Designing an antibody against an archaeal aromatic ring hydroxylase

The surface covered on this archaeal aromatic ring hydroxylase is a patch of loops and neighboring helices, largely nonpolar and rich in prolines and aromatic rings, with a little acidic character. The binder is an antibody Fv with a heavy chain (HC) and a light chain (LC). All structures and outcomes here come from computation, and none from experiment.

Target: MVKEEEVWKVLRGIVDPEIGANLVDLGLIYEVRVDNGKDIYVKMTLTIPGCPLMNVLPAMVEEKLSQLEGVGKITVQLTFDPPWTPDRMSKELRELYGW

Starting binder: VH: EVQLQESGPSLVKPSQTLSLTCSVTGDSVTRAAWSWIRKFPGNKLEYMGYIHPFGTTYYHPSLKSRISITRDTSKNQYYLQLNSVTTEDTATYYCARIVSYYWGQGTSVTVSS VL: DIVLTQSPATLSVTPGDSVSLSCRASQSVSNLLHWYQQKSHESPRLLIKYATTLHSGIPSRFSGSGSGTDFTLSINSVETEDFGMYFCQQLNSLPWTFGGGTKLEIK

In silico complex, binder last:
Amino acid sequence: MVKEEEVWKVLRGIVDPEIGANLVDLGLIYEVRVDNGKDIYVKMTLTIPGCPLMNVLPAMVEEKLSQLEGVGKITVQLTFDPPWTPDRMSKELRELYGW
Amino acid sequence: EVQLQESGPSLVKPSQTLSLTCSVTGDSVTRAAWSWIRKFPGNKLEYMGYIHPFGTTYYHPSLKSRISITRDTSKNQYYLQLNSVTTEDTATYYCARIVSYYWGQGTSVTVSS
Amino acid sequence: DIVLTQSPATLSVTPGDSVSLSCRASQSVSNLLHWYQQKSHESPRLLIKYATTLHSGIPSRFSGSGSGTDFTLSINSVETEDFGMYFCQQLNSLPWTFGGGTKLEIK
């Protein structure tokens, strides 16, 4: 049975290779939902639409989540509305970059 | 409310450098990505590039050898520098917040001898 | 680069008419397409974001449809303030590109 907290833990282990910080701390994850204890939905964004990572990061998310025991269907939705802003980063990351 | 205002020369001679300033109010130049867009005679729009909140830049490949976008956080401004201009660089230049939800008024630049 | 082709180049209408403006992409841009209006001596104004989402403050007579390569901006009952240029922009791939525009003018 997949729990939402397990999904968040996996997502924190995924690093944006251009920035060097994990997806959760960057504020790139807009929504996580687990249906029927197995089916995972993730809504996520990127800092800039149309960048080379547009197909790479969602694929990495799907790949890592597929390794969870008992997982069913995985849906990763990429959106740019609302657009990402630095305000979505964790407090620690904002302090590191001086925001 | 976010406001953007372009400033700089309206006339530049060929082979010189075009330098424009965008003054931003109502938002911080470090808290969004900020761009330059130009409109040629004949209504053709070209996305020139942007500066990211992390300070990295993107430039249109056709301009990459001549363009620079920088910012000054203390003045809340960002800048366009376009080197070695020709008459083909004659256009109205806009600053804009990415993804172009807010545009400046535009400044007309003529490149002529 | 992704080429956006807008048609028609000019559309002459009487206030009260309903119209559709076309934007076609040379390859799929998913839903990453915006529509702008630009009146004489003004900056572009965002009308529709992500193909179908009406931007805040834009009158509901404007709507967008399509995905992939074929997109339409519709204006139901054109008002005199709507005359001007209309541009589409794709944000699927850098460099981001604009269409050549459609001029909406009074008949």

Numbering is sequential along each chain. Each mutant is built on and compared with the template, the best design so far. The first template has no reliably modelled pose.

Problem: What does LC N92Y do in CDR-L3?

Solution: The mutant ranks worse. Neither version has a dependable pose, so contacts cannot explain why.

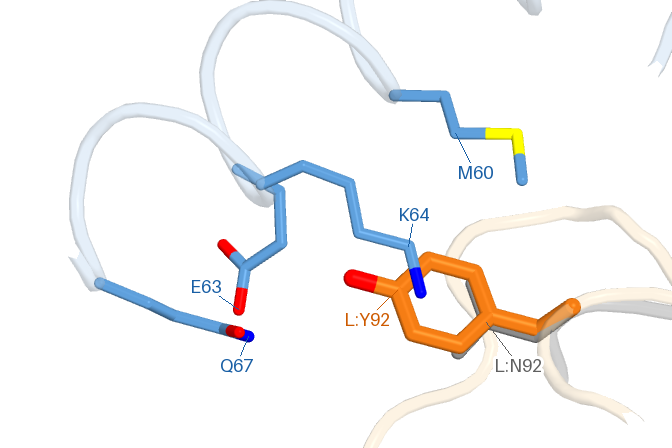
LC N92Y with target M60, E63, K64 and Q67, the old binder overlaid on the new pose (old side chain gray, new orange, target blue). Each close-up shows one of several predicted models, with close polar atoms joined by dashes; the text goes by what most predictions agree on, which may be fewer bonds.

Problem: How do HC A33P in CDR-H1 and HC I98D in CDR-H3 fare together?

Solution: Predicted affinity increases, and this becomes the template. A credible pose emerges, with HC P33 against target I48 and HC D98 against target P83. Proline may stiffen its loop, but neither edit can be credited alone.

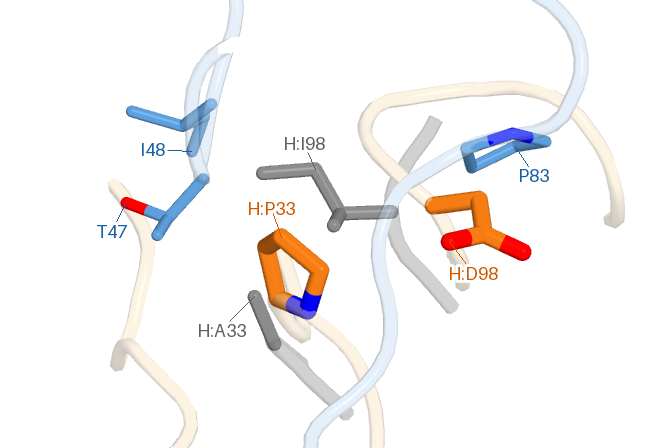
HC A33P and I98D with target T47, I48 and P83.

Problem: What follows from HC Y50L in CDR-H2 plus LC N92M?

Solution: The calculation strongly disfavors the pair. In the template, HC Y50 lies against target I48, and LC N92 grazes target G50 and M54. The mutant's pose becomes uncertain, and either edit could be responsible.

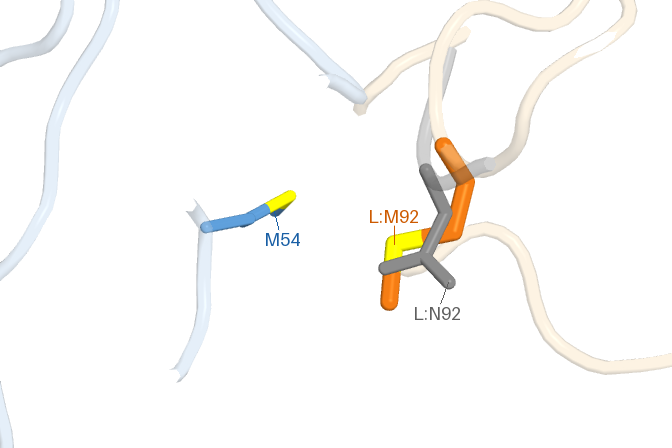
LC N92M with target M54.

Problem: Does HC Y58N in CDR-H2 matter?

Solution: It ranks far better and is carried forward. Neither side chain touches the target consistently, but HC H52 gains contact with target T47, while HC V99 leaves target I48. Removing the ring may let the loop settle differently.

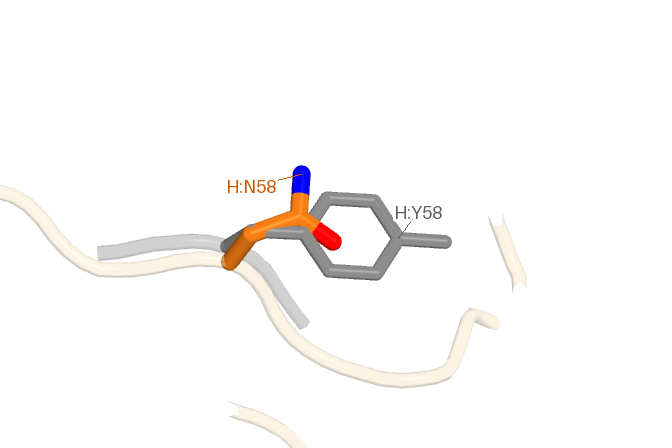
Close-up of HC Y58N.

Problem: How does LC N92Y behave on this template?

Solution: Predicted affinity decreases sharply. Asparagine only brushes target G50 and M54, whereas tyrosine presses against M54. The added contact does not pay, perhaps because bulk here crowds the neighboring loops.

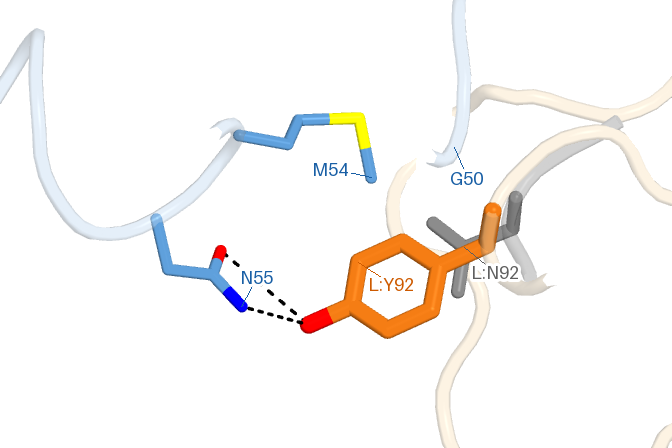
LC N92Y with target G50, M54 and N55.

Problem: What happens with LC Y50I in CDR-L2?

Solution: The edit is predicted to diminish binding. Tyrosine rests on target F80 and D81 and hydrogen-bonds to the F80 backbone. Isoleucine, shorter and without a hydroxyl, keeps only D81, and HC H52 loses target T47. Losing reach to F80 plausibly contributes.

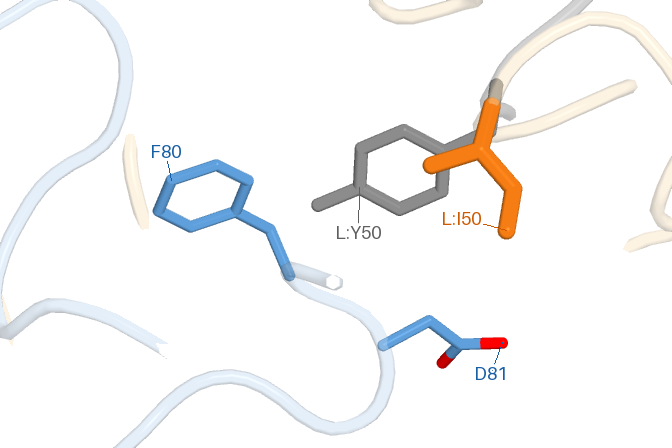
LC Y50I with target F80 and D81.

Problem: What is the effect of HC W34N in CDR-H1?

Solution: The calculation favors it, making this the template. Neither residue has a lasting target contact, and HC D98 slips from target P83 to a marginal touch. The contacts do not explain the gain.

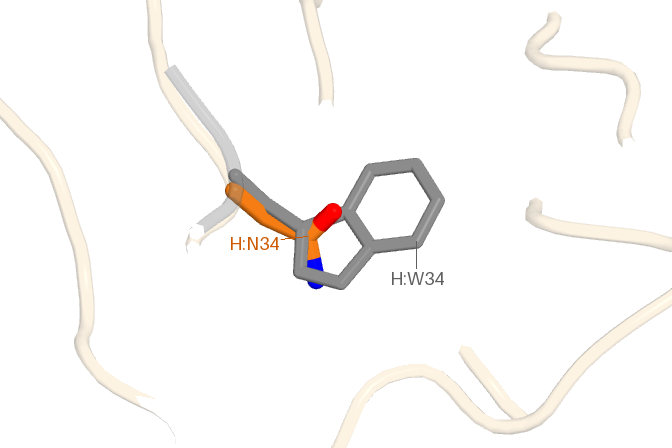
Close-up of HC W34N.

Problem: How does LC L91F in CDR-L3 compare?

Solution: It ranks about the same, so the template stays. Both side chains meet target P49. The backbone hydrogen bond to target G50 disappears, as does the salt bridge from LC K49 to target D81, and HC H52 shifts from target T47 to I48. The ring may offset these losses.

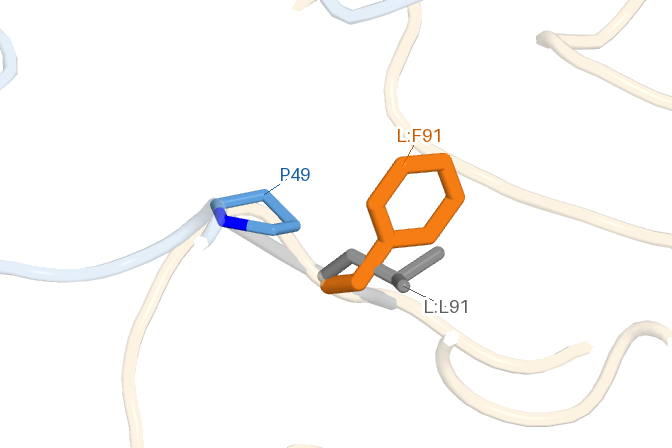
LC L91F with target P49.

Problem: What comes of HC Y101R in CDR-H3 with LC N92Y?

Solution: The mutant ranks far worse. Arginine gives up the contact between HC Y101 and target P83, LC Y92 again leans on target M54, and LC W96 loses its hydrogen bond to the target P49 backbone. N92Y was already costly alone, so arginine's share is unknown.

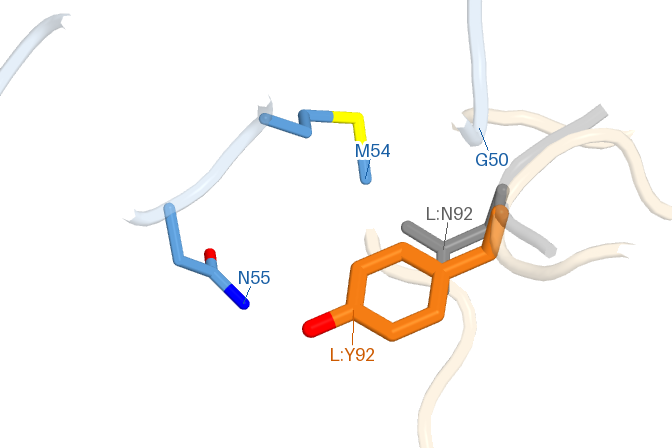
LC N92Y with target G50, M54 and N55.

Problem: What does LC L94P do in CDR-L3?

Solution: It is predicted to diminish binding greatly. Leucine covers target G50, which proline hardly reaches. HC H52 gains target I48, but LC W96 loses its bond to target P49. Glycine leaves the backbone exposed, and leucine seems to fit it closely.

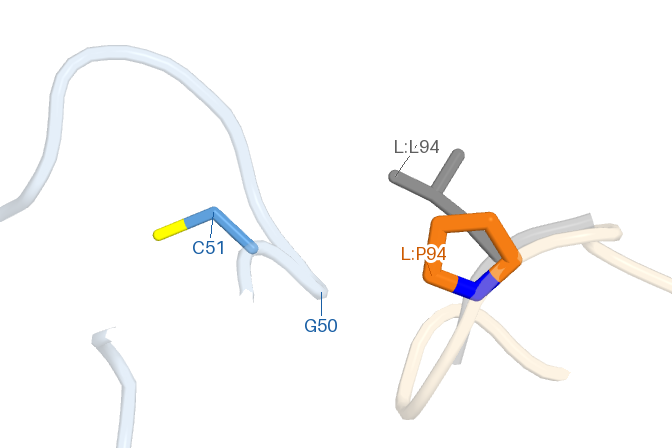
LC L94P with target G50 and C51.

Problem: How about LC S30Q in CDR-L1 with LC L94Y?

Solution: Predicted affinity decreases. LC Q30 skims target M54, where serine made no regular contact, and LC K49 adds packing with target D81. However, LC Y94 only grazes target G50, and the LC W96 hydrogen bond goes. This resembles L94P, though the edits are not separated.

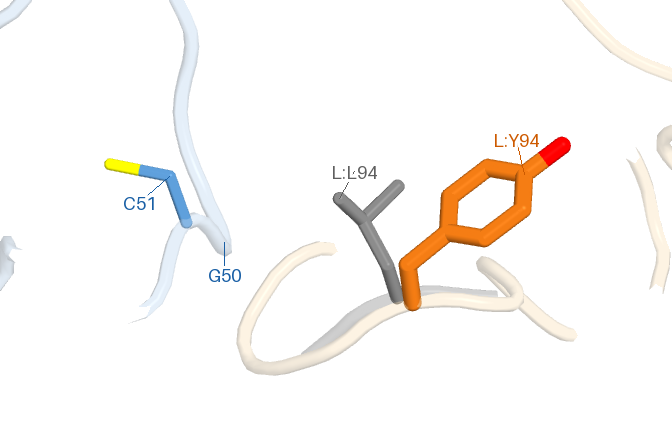
LC L94Y with target G50 and C51.

Problem: What changes with HC Y101F?

Solution: The calculation has no real preference, and the template stays. Without the hydroxyl, the ring no longer holds against target P83, suggesting that this contact contributes little.

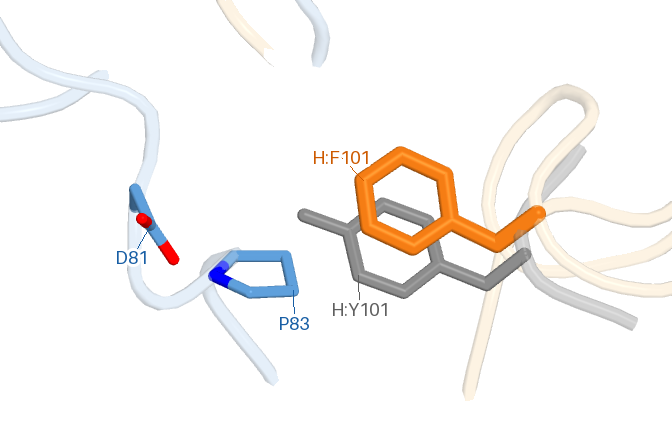
HC Y101F with target D81 and P83.

Problem: How do HC P33L and LC N92Y fare together?

Solution: They are heavily disfavored by the calculation. HC L33 keeps proline's contact with target I48, and LC K49 adds packing with target D81. LC Y92 again bears on target M54, while LC L94 leaves target G50. N92Y could account for the drop, leaving P33L unresolved.

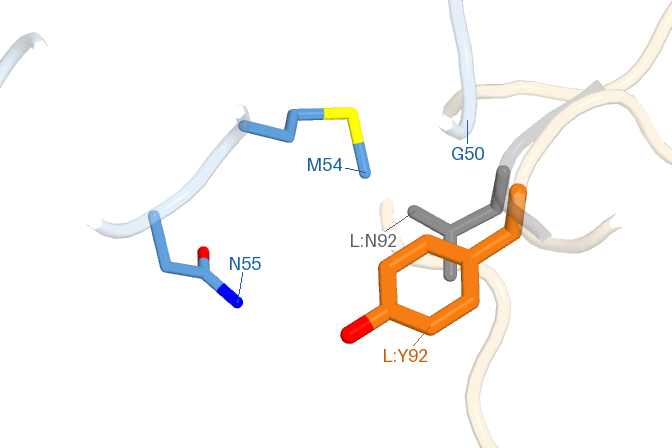
LC N92Y with target G50, M54 and N55.

Problem: What results from HC F54W in CDR-H2 with LC L94K?

Solution: Predicted affinity decreases steeply. HC F54 nestles among target I19, W84, M89, Y97 and W99. The larger tryptophan trades Y97 and W99 for L26 and T47, and HC T30 loses its hydrogen bonds to target W99. LC K94 merely brushes target I48, P49 and G50, and the LC W96 bond breaks. LC K49 gains packing with target D81, but both edited sites are disturbed, so either could be at fault.

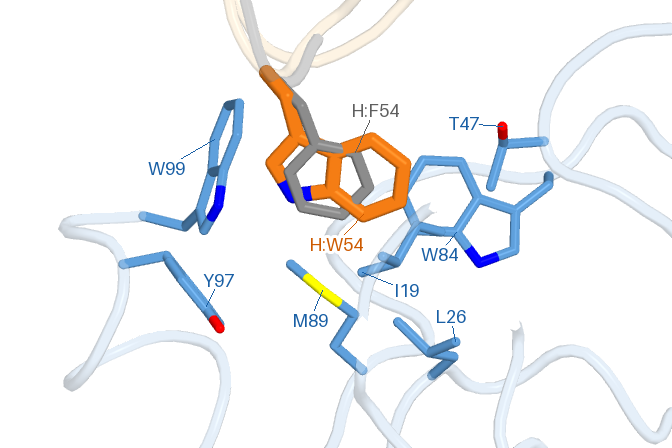
HC F54W with target I19, L26, T47, W84, M89, Y97 and W99.

Problem: What does HC D98R do?

Solution: It ranks far worse. Aspartate only just reaches target P83, yet with arginine the pose is no longer reliable. So faint a contact cannot explain this; the added length or reversed charge may disturb CDR-H3.

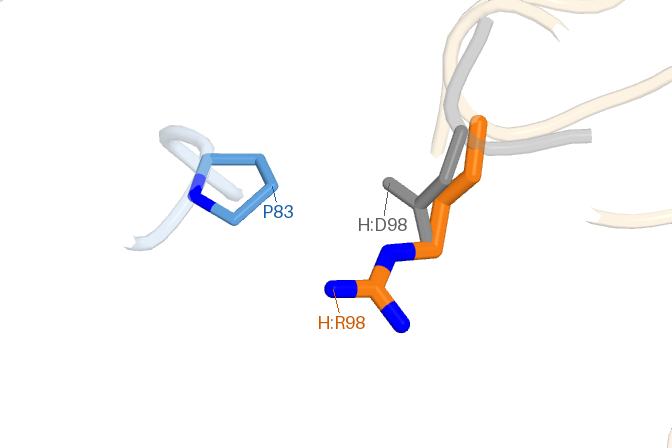
HC D98R with target P83.

Problem: How does HC R31K in CDR-H1 combine with LC Y50M?

Solution: Predicted affinity is essentially unchanged, so the template stays. Lysine preserves arginine's salt bridge to target D87 and adds packing with D87 and W99, though HC T30 loses its backbone bond to W99. Methionine lacks tyrosine's hydrogen bond but, unlike isoleucine, reaches target F80, along with T79. HC D98 regains target P83, and LC K49 lies against target D81. Gains and losses may cancel.

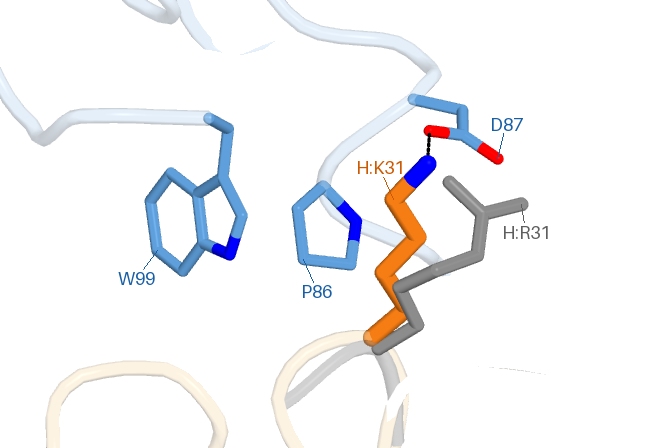
HC R31K with target P86, D87 and W99.

Problem: What is the effect of LC L32T in CDR-L1?

Solution: The calculation disfavors it by a wide margin. Leucine spans target M54 and F80, whereas the smaller, polar threonine scarcely meets M54. LC Y50 and W96 lose their hydrogen bonds to the target backbone, although HC H52 and V99 gain target I48. Leucine probably steadies this side of the interface.

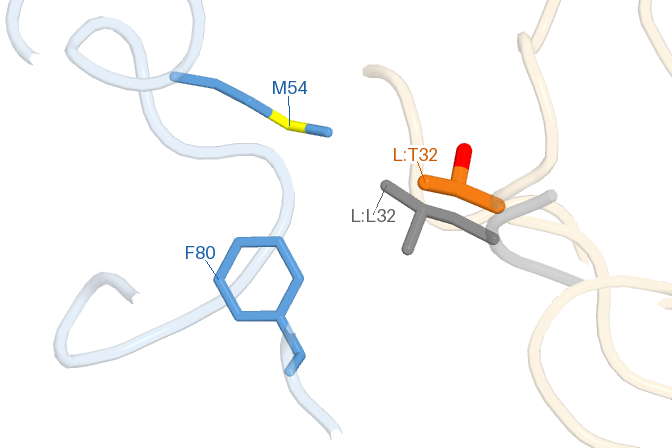
LC L32T with target M54 and F80.

The best design carries HC A33P, W34N, Y58N and I98D with an unchanged LC. It ranks far better than the start and has a confidently modelled interface.

Final binder: VH: EVQLQESGPSLVKPSQTLSLTCSVTGDSVTRAPNSWIRKFPGNKLEYMGYIHPFGTTNYHPSLKSRISITRDTSKNQYYLQLNSVTTEDTATYYCARDVSYYWGQGTSVTVSS VL: DIVLTQSPATLSVTPGDSVSLSCRASQSVSNLLHWYQQKSHESPRLLIKYATTLHSGIPSRFSGSGSGTDFTLSINSVETEDFGMYFCQQLNSLPWTFGGGTKLEIK

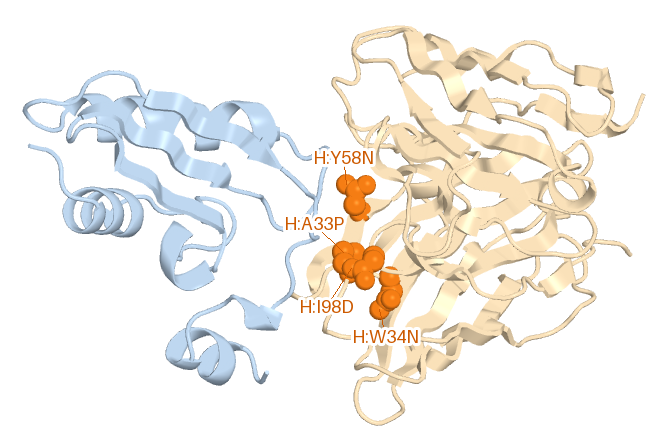
The whole final complex, target pale blue and binder pale orange, with side chains that differ from the start as orange spheres.

The predictions favor close nonpolar coverage of the target loop from T47 to G50. HC P33 and Y50 cover I48, HC V99 and LC L91 meet P49, and LC L94 covers G50. HC H52 hydrogen-bonds to T47, and LC W96 to the P49 backbone, a bond lost in several poorer mutants. Toward target M54 and F80, the calculation prefers leucine over threonine at LC 32, and a side chain at LC 50 that reaches F80.

In the model, target W84, P86 and W99 cradle HC P53, and the adjoining hydrophobic pocket holds HC F54, while HC T30 hydrogen-bonds to target W99. Positive side chains at HC 31 and LC 49 pair with target D87 and D81, though the latter bridge appears expendable. Away from direct contact, asparagine is favored over the original aromatics at HC 34 and 58.

Phenylalanine is tolerated at LC 91 and HC 101. The predictions argue against tyrosine at LC 92, arginine at HC 98, isoleucine at LC 50 and replacing LC L94. HC Y50L and F54W also warrant caution, though each appears only alongside another edit.